Engineer: The target is a DUF3874 domain-containing protein from Segatella copri, possibly a single domain of it: MDKKFEQISPIKQCFLQVFEPASTPEMGEYLMAAAIFDILKQKFGSSLQVSRIQKLGRELQNIEGLKNQRTRFGTEYLVVRK

The starting antibody Fv, numbered sequentially along each chain, is: VH: EVQLVQSGAEVKKPGASVKVSCKASGYNILYHAIYWVRQAPGQGLEWIGEIFALLGLTNFNEKFKSRATLTVDTSTSTAYLELSSLRSEDTAVYYCARGYNMDYWGQGTLVTVSS VL: DIQMTQSPSSLSASVGDRVTITCKASQNVDDYLAWFQQKPGKAPKGLIYSASILQSGVPSRFSGSGSGTDFTLTISSLQPEDFATYYCQQSGGSEDTFGQGTKVEIK

The predicted pose of the binder on its target:
């Protein structure tokens, strides 16, 4: 049995409960990693199991279809809020 | 229905200060940067600076850095540009815009500096 | 400080024409290049970001291309509502800068 499906991180699971990748700019908005982190921290608190934005950023980079762009304030991700 | 609504036109004398407001609705002002751009009559667009309230970060066009202040009041969802030591060449329409891609713009605020 | 130079400064064209506007950066800005449209008395409107990606609601007759220092905005079939001034803007450096603008007039 391949255990890959059972190793989705807690923060990735939390992200997908609140957001989904937007396929086009028309369908969604760019949000800063810091904004995503703040929204998730407010909703899940300690259940998020991440204390640093950098770890959130690494987890978000691995989400298929999640587009991003760099800004002077950090990376933004193209999302739809559920 | 993201909207940015700016304060009304201002007439100032040289040496004074002006504070332009930009009230955001339809989203949380903490989560998107606000950009400030101006346009002198008959001229092109000039970037002034940017602010990201969540992290308290700002960047400025060096030309304005000594005279410009950017703030956000989250309780009123309002961003502010304050420009001090005004001169006649500061006469312009001042705009706020949301986000790195500037996907929403305020209607503009005319600031006239005349002696 | 990255300077942006647009060409031409103005042009006249007929409805249905293909219009091309260029923008040259003094330094590499990768694909951090946007295009804006501004009509008289109105705020600018975003058309394209990341050199080639259309903003929401922008008609498909608009397209952008280029990377590095040389960029192009194309309107494939000019419409009467495309009377405007167009600006490029770079955000690849420590400061944003706009080109000086290109006024498009319809004959």
């Amino acid at each position: 049995m391949d255990k890959k499906f059972e190793q989705i991180s807690p923060i990735k699971q939390c992200f997908l409960q609140v957001f989904e990748p937007a396929s086009t700019p028309e369908m969604g908005e760019y949000l800063m990693a810091a904004a995503i982190f703040d929204i998730l921290k407010q909703k899940f608190g300690s259940s998020l199991q991440v204390s640093r934005i950098q770890k959130l950023g690494r987890e978000l980079q691995n989400i298929e279809g999640l587009k991003n762009q760099r800004t002077r304030f950090g990376t933004e991700y193209l999302v739809v809020r559920k | 229905e993201v909207q940015l609504v700016q304060s009304g036109a201002e007439v100032k004398k040289p040496g004074a200060s002006v504070k332009v407001s930009c009230k955001a609705s339809g989203y949380n002002i903490l989560y998107h940067a606000i950009y400030w751009v101006r346009q002198a009559p008959g001229q092109g667009l000039e970037w002034i600076g940017e602010i990201f309230a969540l992290l308290g970060l700002t960047n400025f066009n060096e030309k304005f850095k000594s005279r410009a202040t950017l703030t956000v009041d989250t309780s009123t969802s309002t961003a502010y540009l304050e420009l001090s030591s005004l001169r006649s060449e500061d006469t312009a329409v001042y705009y706020c815009a949301r986000g790195y891609n500037m996907d929403y713009w305020g209607q503009g605020t005319l600031v006239t500096v005349s002696s | 400080d990255i300077q942006m130079t647009q060409s031409p400064s103005s042009l006249s064209a007929s409805v249905g024409d293909r219009v091309t506007i260029t923008c040259k950066a003094s330094q590499n800005v990768d694909d951090y290049l946007a295009w804006f449209q501004q009509k008289p008395g109105k705020a600018p409107k975003g058309l394209i970001y990341s050199a080639s990606i259309l903003q929401s609601g922008v008609p498909s007759r608009f397209s952008g291309s280029g990377s590095g220092t040389d960029f192009t905005l194309t309107i494939s079939s000019l419409q009467p509502e495309d009377f405007a001034t167009y600006y490029c803007q770079q955000s690849g450096g420590s400061e944003d800068t706009f080109g000086q603008g290109t006024k498009v007039e319809i004959k």

Analyst: All structures and binding outcomes here are predictions from modeled complexes, not measurements.

Engineer: What happens with heavy-chain Y100E and light-chain I53L?

Analyst: The pair underperforms the starting design in silico by a wide margin. Heavy-chain Tyr100, in CDR-H3, rests against target Thr71, whereas glutamate finds no lasting partner and the binder shifts. Light-chain position 53 makes no consistent contact either way. The lost ring or added charge may be responsible, but the mutations aren't separated.

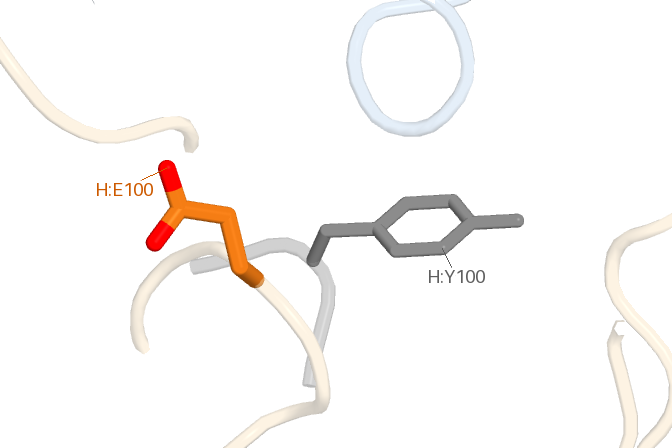
Heavy-chain Y100E is overlaid with the old side chain gray and the new one orange; target residues, blue in these close-ups, are too distant to appear. Here and below, any dashes link polar atoms that lie close in one sampled model; the description keeps to bonds found in a majority of the models.

Engineer: What about heavy-chain E50M with light-chain Y49F?

Analyst: That is a large predicted loss. Methionine in CDR-H2 still touches target Phe73 but cannot keep the glutamate's salt bridge to target Arg72. Phenylalanine at light-chain framework position 49 gives up the hydrogen bond to target Tyr30 and trades Pro25 for Gln69. The binder moves, and heavy-chain Ala33 and Phe52 leave target Phe73. Either missing polar bond could contribute.

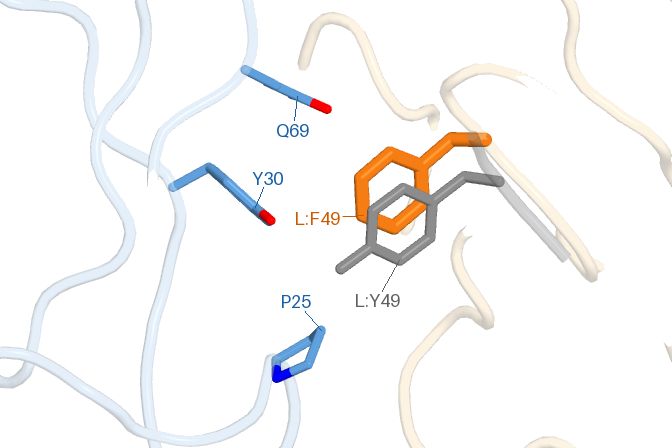
Light-chain Y49F is shown with target Pro25, Tyr30 and Gln69.

Engineer: And heavy-chain L55I alone?

Analyst: It is predicted to bind far more weakly. Leu55 in CDR-H2 lies against target Ala34, and with isoleucine the complex cannot be placed reliably. Isoleucine branches closer to the backbone, which may strain this loop, though no dependable contacts confirm that.

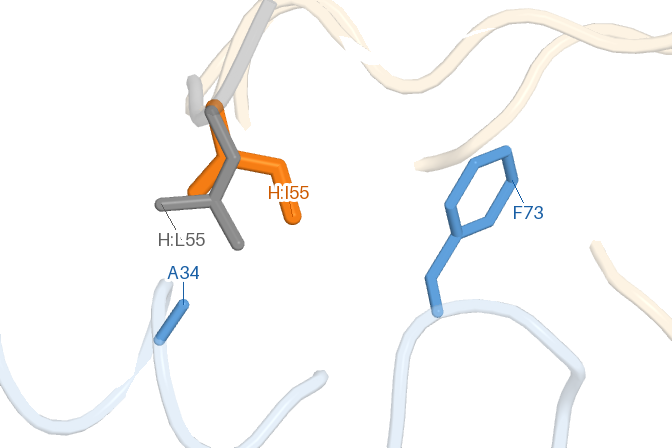
Heavy-chain L55I appears beside target Ala34 and Phe73.

Engineer: How does heavy-chain Y100W fare?

Analyst: It is computed to be unfavorable. Tryptophan keeps the contact with target Thr71 and reaches Gln69, but neighboring heavy-chain Asn101 loses its hydrogen bond to that glutamine. The larger ring seems to gain surface contact at the expense of a polar bond.

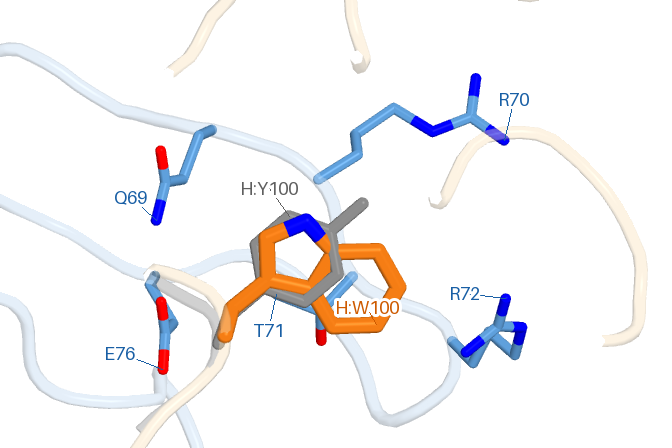
Heavy-chain Y100W is drawn with target Gln69, Arg70, Thr71, Arg72 and Glu76.

Engineer: Take heavy-chain Y31N/F52I with light-chain Y49G/S56Y.

Analyst: The predicted loss is large, and the binder's position becomes uncertain. In the starting design, heavy-chain Tyr31 in CDR-H1 lies along a target helix at Ala35, Asp38 and Ile39, hydrogen-bonding to Asp38. Heavy-chain Phe52 covers target Met32, Ala34 and Phe73, while light-chain Tyr49 and Ser56 meet the patch around target Pro25 and Glu26. Removing those aromatic rings together plausibly costs too much packing.

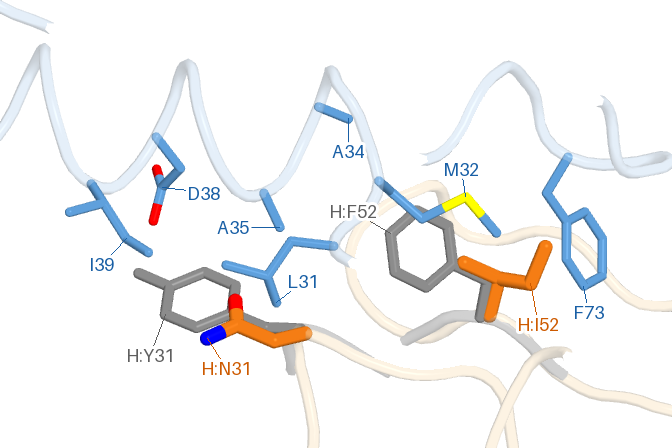
Heavy-chain Y31N/F52I is laid onto the earlier pose near target Leu31, Met32, Ala34, Ala35, Asp38, Ile39 and Phe73.

Engineer: What does heavy-chain Y100N do?

Analyst: It outperforms the starting design in silico and becomes the running best. Asparagine leaves target Thr71 for Glu29 and Tyr30, hydrogen-bonding to the Tyr30 backbone. Heavy-chain His32 also bonds to that backbone, light-chain Ile53 meets target Pro25, and the light-chain Ser94 backbone bonds to target Arg72. A small, neutral amide apparently suits this strand and lets the surrounding loops settle.

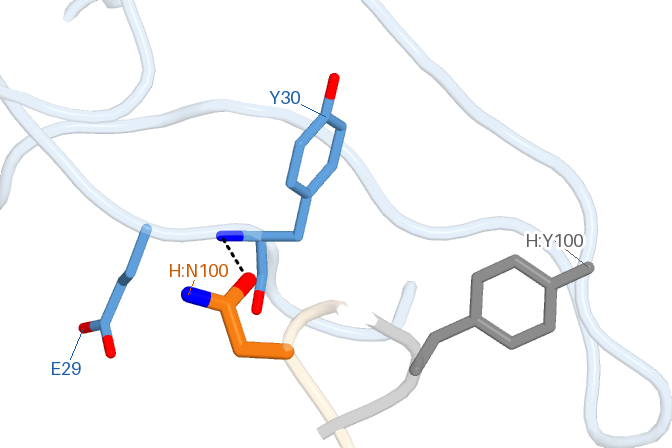
Heavy-chain Y100N is shown in overlay with target Glu29 and Tyr30.

Engineer: From there, what about heavy-chain F52S/R98L with light-chain G93N/D96L?

Analyst: They are computed to be strongly unfavorable, with no trustworthy placement of the binder. Besides removing the heavy-chain Phe52 ring, they eliminate the salt bridges from heavy-chain Arg98 to target Glu29 and from light-chain Asp96 to target Arg72. They also replace light-chain Gly93, whose backbone bonds to that arginine. Leucine cannot balance either charge, although no single mutation can be blamed.

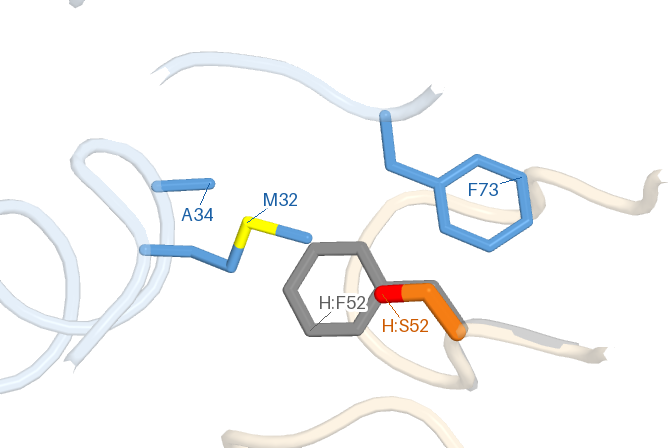
Heavy-chain F52S is placed on the earlier pose beside target Met32, Ala34 and Phe73.

Engineer: And light-chain S94T?

Analyst: Predicted binding is essentially unchanged, so serine stays. Its backbone hydrogen bond to target Arg72 gives way to a glancing contact, while heavy-chain Asn59 loses target Phe73 and light-chain Ile53 loses target Pro25. These contacts appear individually dispensable.

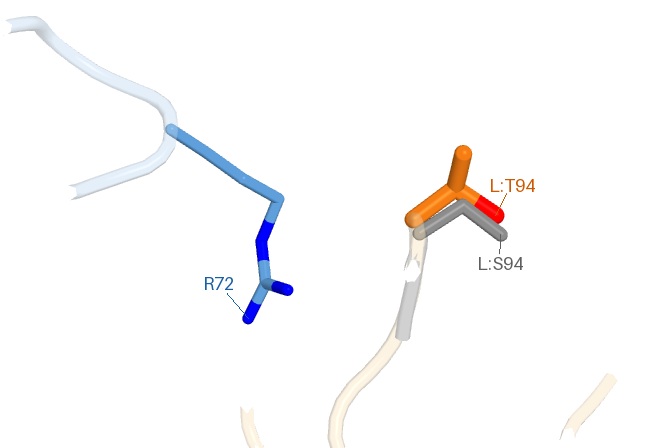
Light-chain S94T is shown next to target Arg72.

Engineer: How does light-chain Y32Q/G92Y compare?

Analyst: It is predicted to bind more tightly, and both mutations enter the running best. The contacts don't explain why. In CDR-L1, glutamine only grazes target Arg70, where tyrosine packed, and position 92 in CDR-L3 has no persistent partner before or after. Heavy-chain Asn100 also loses its contact with target Glu29, and light-chain Ile53 with target Pro25.

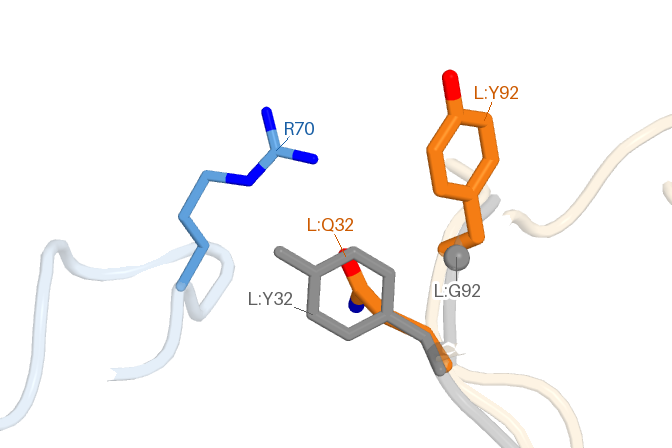
Light-chain Y32Q/G92Y is drawn with target Arg70.

Engineer: Next is heavy-chain A33M/F52Y/N100H with light-chain L54F.

Analyst: This step is a predicted gain, and all four mutations carry forward. On the heavy chain, Met33 keeps alanine's contact with target Phe73 and extends to Thr71. Tyr52 holds target Met32 and Phe73 but releases Ala34, and His100 trades the target Tyr30 backbone bond for contact with Thr71. Light-chain Phe54 brushes target Pro25, where leucine had no stable contact.

Elsewhere, heavy-chain Tyr31 gains a hydrogen bond to target Gln42, heavy-chain His32 settles against target Glu29, and light-chain Ser56 bonds to the target Glu26 backbone. Fuller packing around Thr71 and Phe73 may help, but the credit belongs to the set.

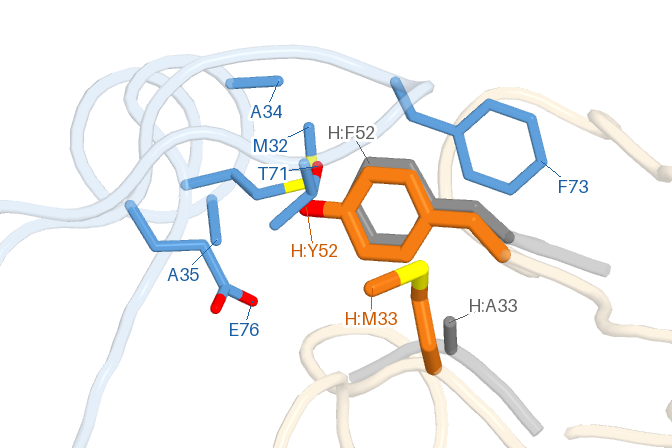
Heavy-chain F52Y/A33M is shown among target Met32, Ala34, Ala35, Thr71, Phe73 and Glu76.

Engineer: What of heavy-chain Y31F/M33I/L55I with light-chain Y49D?

Analyst: That falls far below the running best in silico. Heavy-chain Phe31 preserves the helix packing but, lacking a hydroxyl, loses the hydrogen bonds to target Asp38 and Gln42. Heavy-chain Ile33 keeps methionine's partners, while Ile55 only skims target Ala34 and Phe73. Light-chain Asp49 abandons target Pro25 and Tyr30, and light-chain Ser56 loses its bond to target Glu26. A new contact between heavy-chain His100 and target Gln69 doesn't compensate. L55I was unfavorable alone, so the missing hydroxyl need not be the cause.

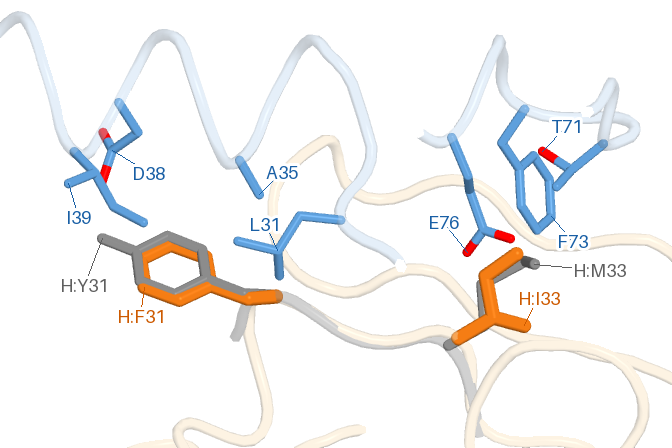
Heavy-chain Y31F/M33I appears with target Leu31, Ala35, Asp38, Ile39, Thr71, Phe73 and Glu76.

Engineer: And heavy-chain Y31D/Y52S/L55T/L57P?

Analyst: Binding is predicted to be much weaker, and the modeled arrangement is unreliable. The original side chains cover the target helix, Met32 and Phe73. Aspartate would put a negative charge near target Asp38, serine removes a ring, threonine branches near the backbone, and proline could distort CDR-H2. Any of these might contribute.

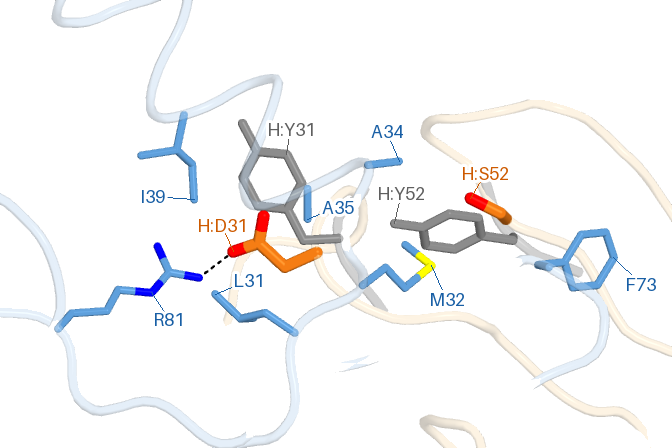
Heavy-chain Y31D/Y52S is drawn with target Leu31, Met32, Ala34, Ala35, Ile39, Phe73 and Arg81.

Engineer: What happens with heavy-chain L55Y and light-chain E95D?

Analyst: The pair underperforms in silico. Heavy-chain Tyr55 retains target Ala34 and reaches target Ile53. In CDR-L3, however, Asp95 loses the backbone hydrogen bond that Glu95 made to target Arg72, and light-chain Ser56 loses its bond to the target Glu26 backbone. Keeping the charge evidently doesn't guarantee the same loop geometry, though either mutation could cause the loss.

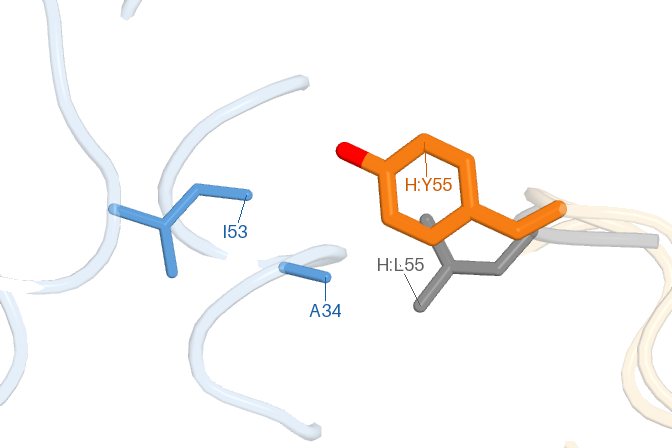
Heavy-chain L55Y is shown beside target Ala34 and Ile53.

Engineer: How about heavy-chain Y35W with light-chain F54I?

Analyst: A large predicted loss follows. Heavy-chain Tyr35 only grazes target Arg72, light-chain Phe54 only grazes target Pro25, and neither replacement holds a contact. Beyond those sites, heavy-chain Met33 leaves target Thr71, and light-chain Tyr49 and Ser56 lose their hydrogen bonds to target Tyr30 and Glu26. The original residues may matter by positioning their neighbors.

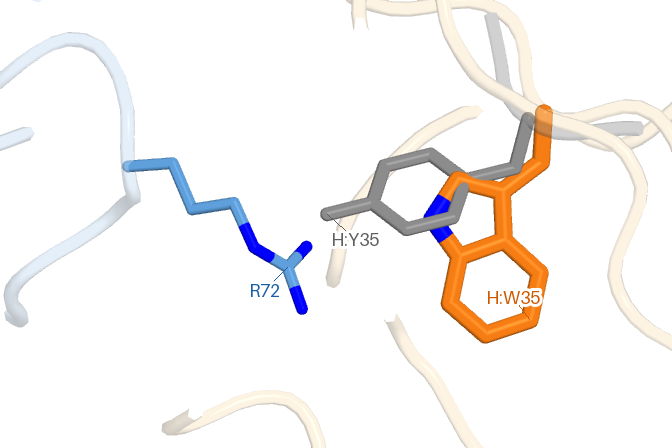
Heavy-chain Y35W appears with target Arg72.

Engineer: Consider heavy-chain Y31N with light-chain Y49L/S91G/D96I.

Analyst: The combination is computed to be highly unfavorable. Heavy-chain Asn31 keeps only target Ala35, and light-chain Leu49 loses target Tyr30 and scarcely reaches Pro25. Light-chain Ile96 touches target Arg72 without a salt bridge. Light-chain Gly91 gains a backbone bond to that arginine, but light-chain Ser94 loses its own, and light-chain Ser56 and Gly57 lose theirs to target Glu26. Heavy-chain Glu50 and Tyr52 gain contacts, which apparently cannot replace the lost rings and charge pairing.

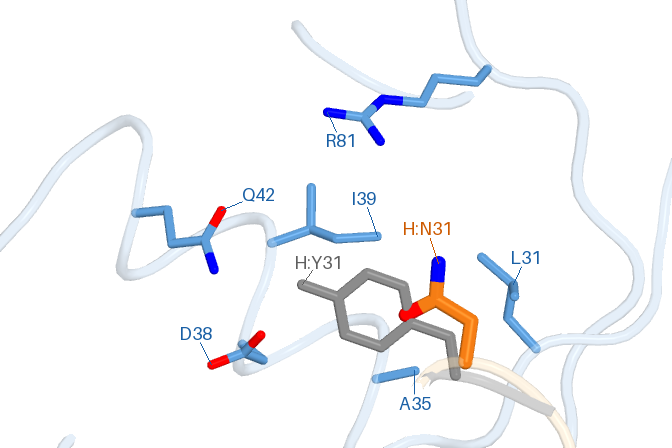
Heavy-chain Y31N is shown with target Leu31, Ala35, Asp38, Ile39, Gln42 and Arg81.

Engineer: What does heavy-chain L55E do?

Analyst: The computed outcome is about level, so leucine stays. Glutamate still lies against target Ala34, presumably through its methylene groups. Since a charge is tolerated here and isoleucine is not, shape near the backbone seems to matter more than hydrophobicity.

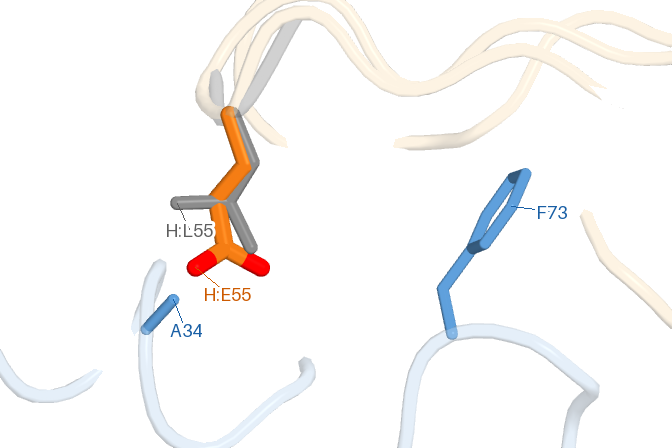
Heavy-chain L55E is drawn near target Ala34 and Phe73.

Engineer: And heavy-chain Y31G?

Analyst: It is predicted to bind far more weakly. Glycine forms a backbone-to-backbone hydrogen bond with target Tyr30, but the packing against Ala35, Asp38 and Ile39 disappears, along with the bonds to Asp38 and Gln42. Light-chain Ser56 also loses its bond to target Glu26. As a lone mutation, this is the clearest evidence that heavy-chain Tyr31 anchors the interface.

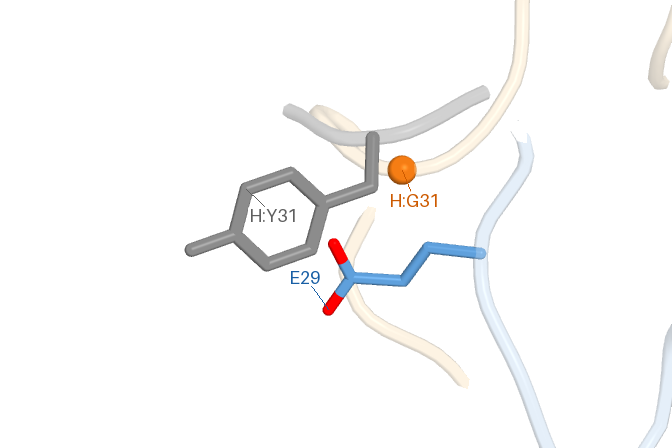
Heavy-chain Y31G is shown in overlay with target Glu29.

Engineer: Which design is best overall?

Analyst: The one carrying heavy-chain A33M/F52Y/Y100H and light-chain Y32Q/L54F/G92Y relative to the start. It far outperforms the starting design in silico, with a confidently modeled interface. Its sequence is: VH: EVQLVQSGAEVKKPGASVKVSCKASGYNILYHMIYWVRQAPGQGLEWIGEIYALLGLTNFNEKFKSRATLTVDTSTSTAYLELSSLRSEDTAVYYCARGHNMDYWGQGTLVTVSS VL: DIQMTQSPSSLSASVGDRVTITCKASQNVDDQLAWFQQKPGKAPKGLIYSASIFQSGVPSRFSGSGSGTDFTLTISSLQPEDFATYYCQQSYGSEDTFGQGTKVEIK

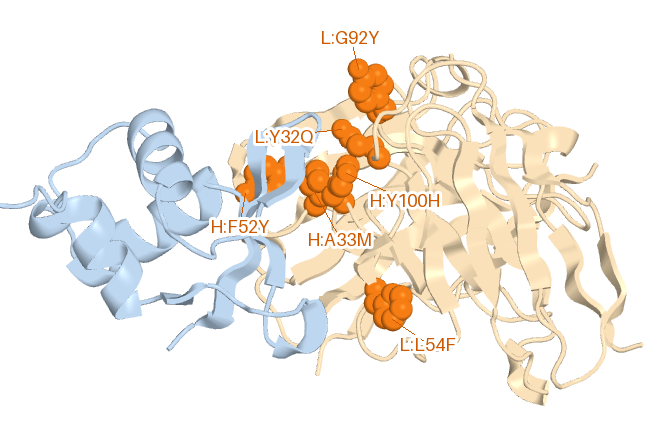
The whole final complex shows the target in pale blue and the binder in pale orange, with side chains that differ from the start as orange spheres.

Engineer: What does this target want from a binder?

Analyst: The predictions favor tyrosine at heavy-chain 31, with its ring along the target helix and its hydroxyl available to Asp38 and Gln42. Around target Phe73, they favor an aromatic at heavy-chain 52, supported by heavy-chain Met33 and Leu57. Target Arg72 is best met by acidic heavy-chain Glu50 and light-chain Asp96, together with the CDR-L3 backbone. Light-chain Tyr49 supplies a ring and hydroxyl for target Pro25 and Tyr30. Support for these last three groups comes from combined mutations, so it is less direct.

At heavy-chain 100, the predictions favor a compact, neutral polar side chain, asparagine or histidine in a suitable context, over tryptophan or probably glutamate. Heavy-chain 55 accepts leucine or glutamate against target Ala34. The predictions argue against branching near the backbone there, stripping the anchoring rings, or replacing the salt bridges to target Arg72 with hydrophobic contact.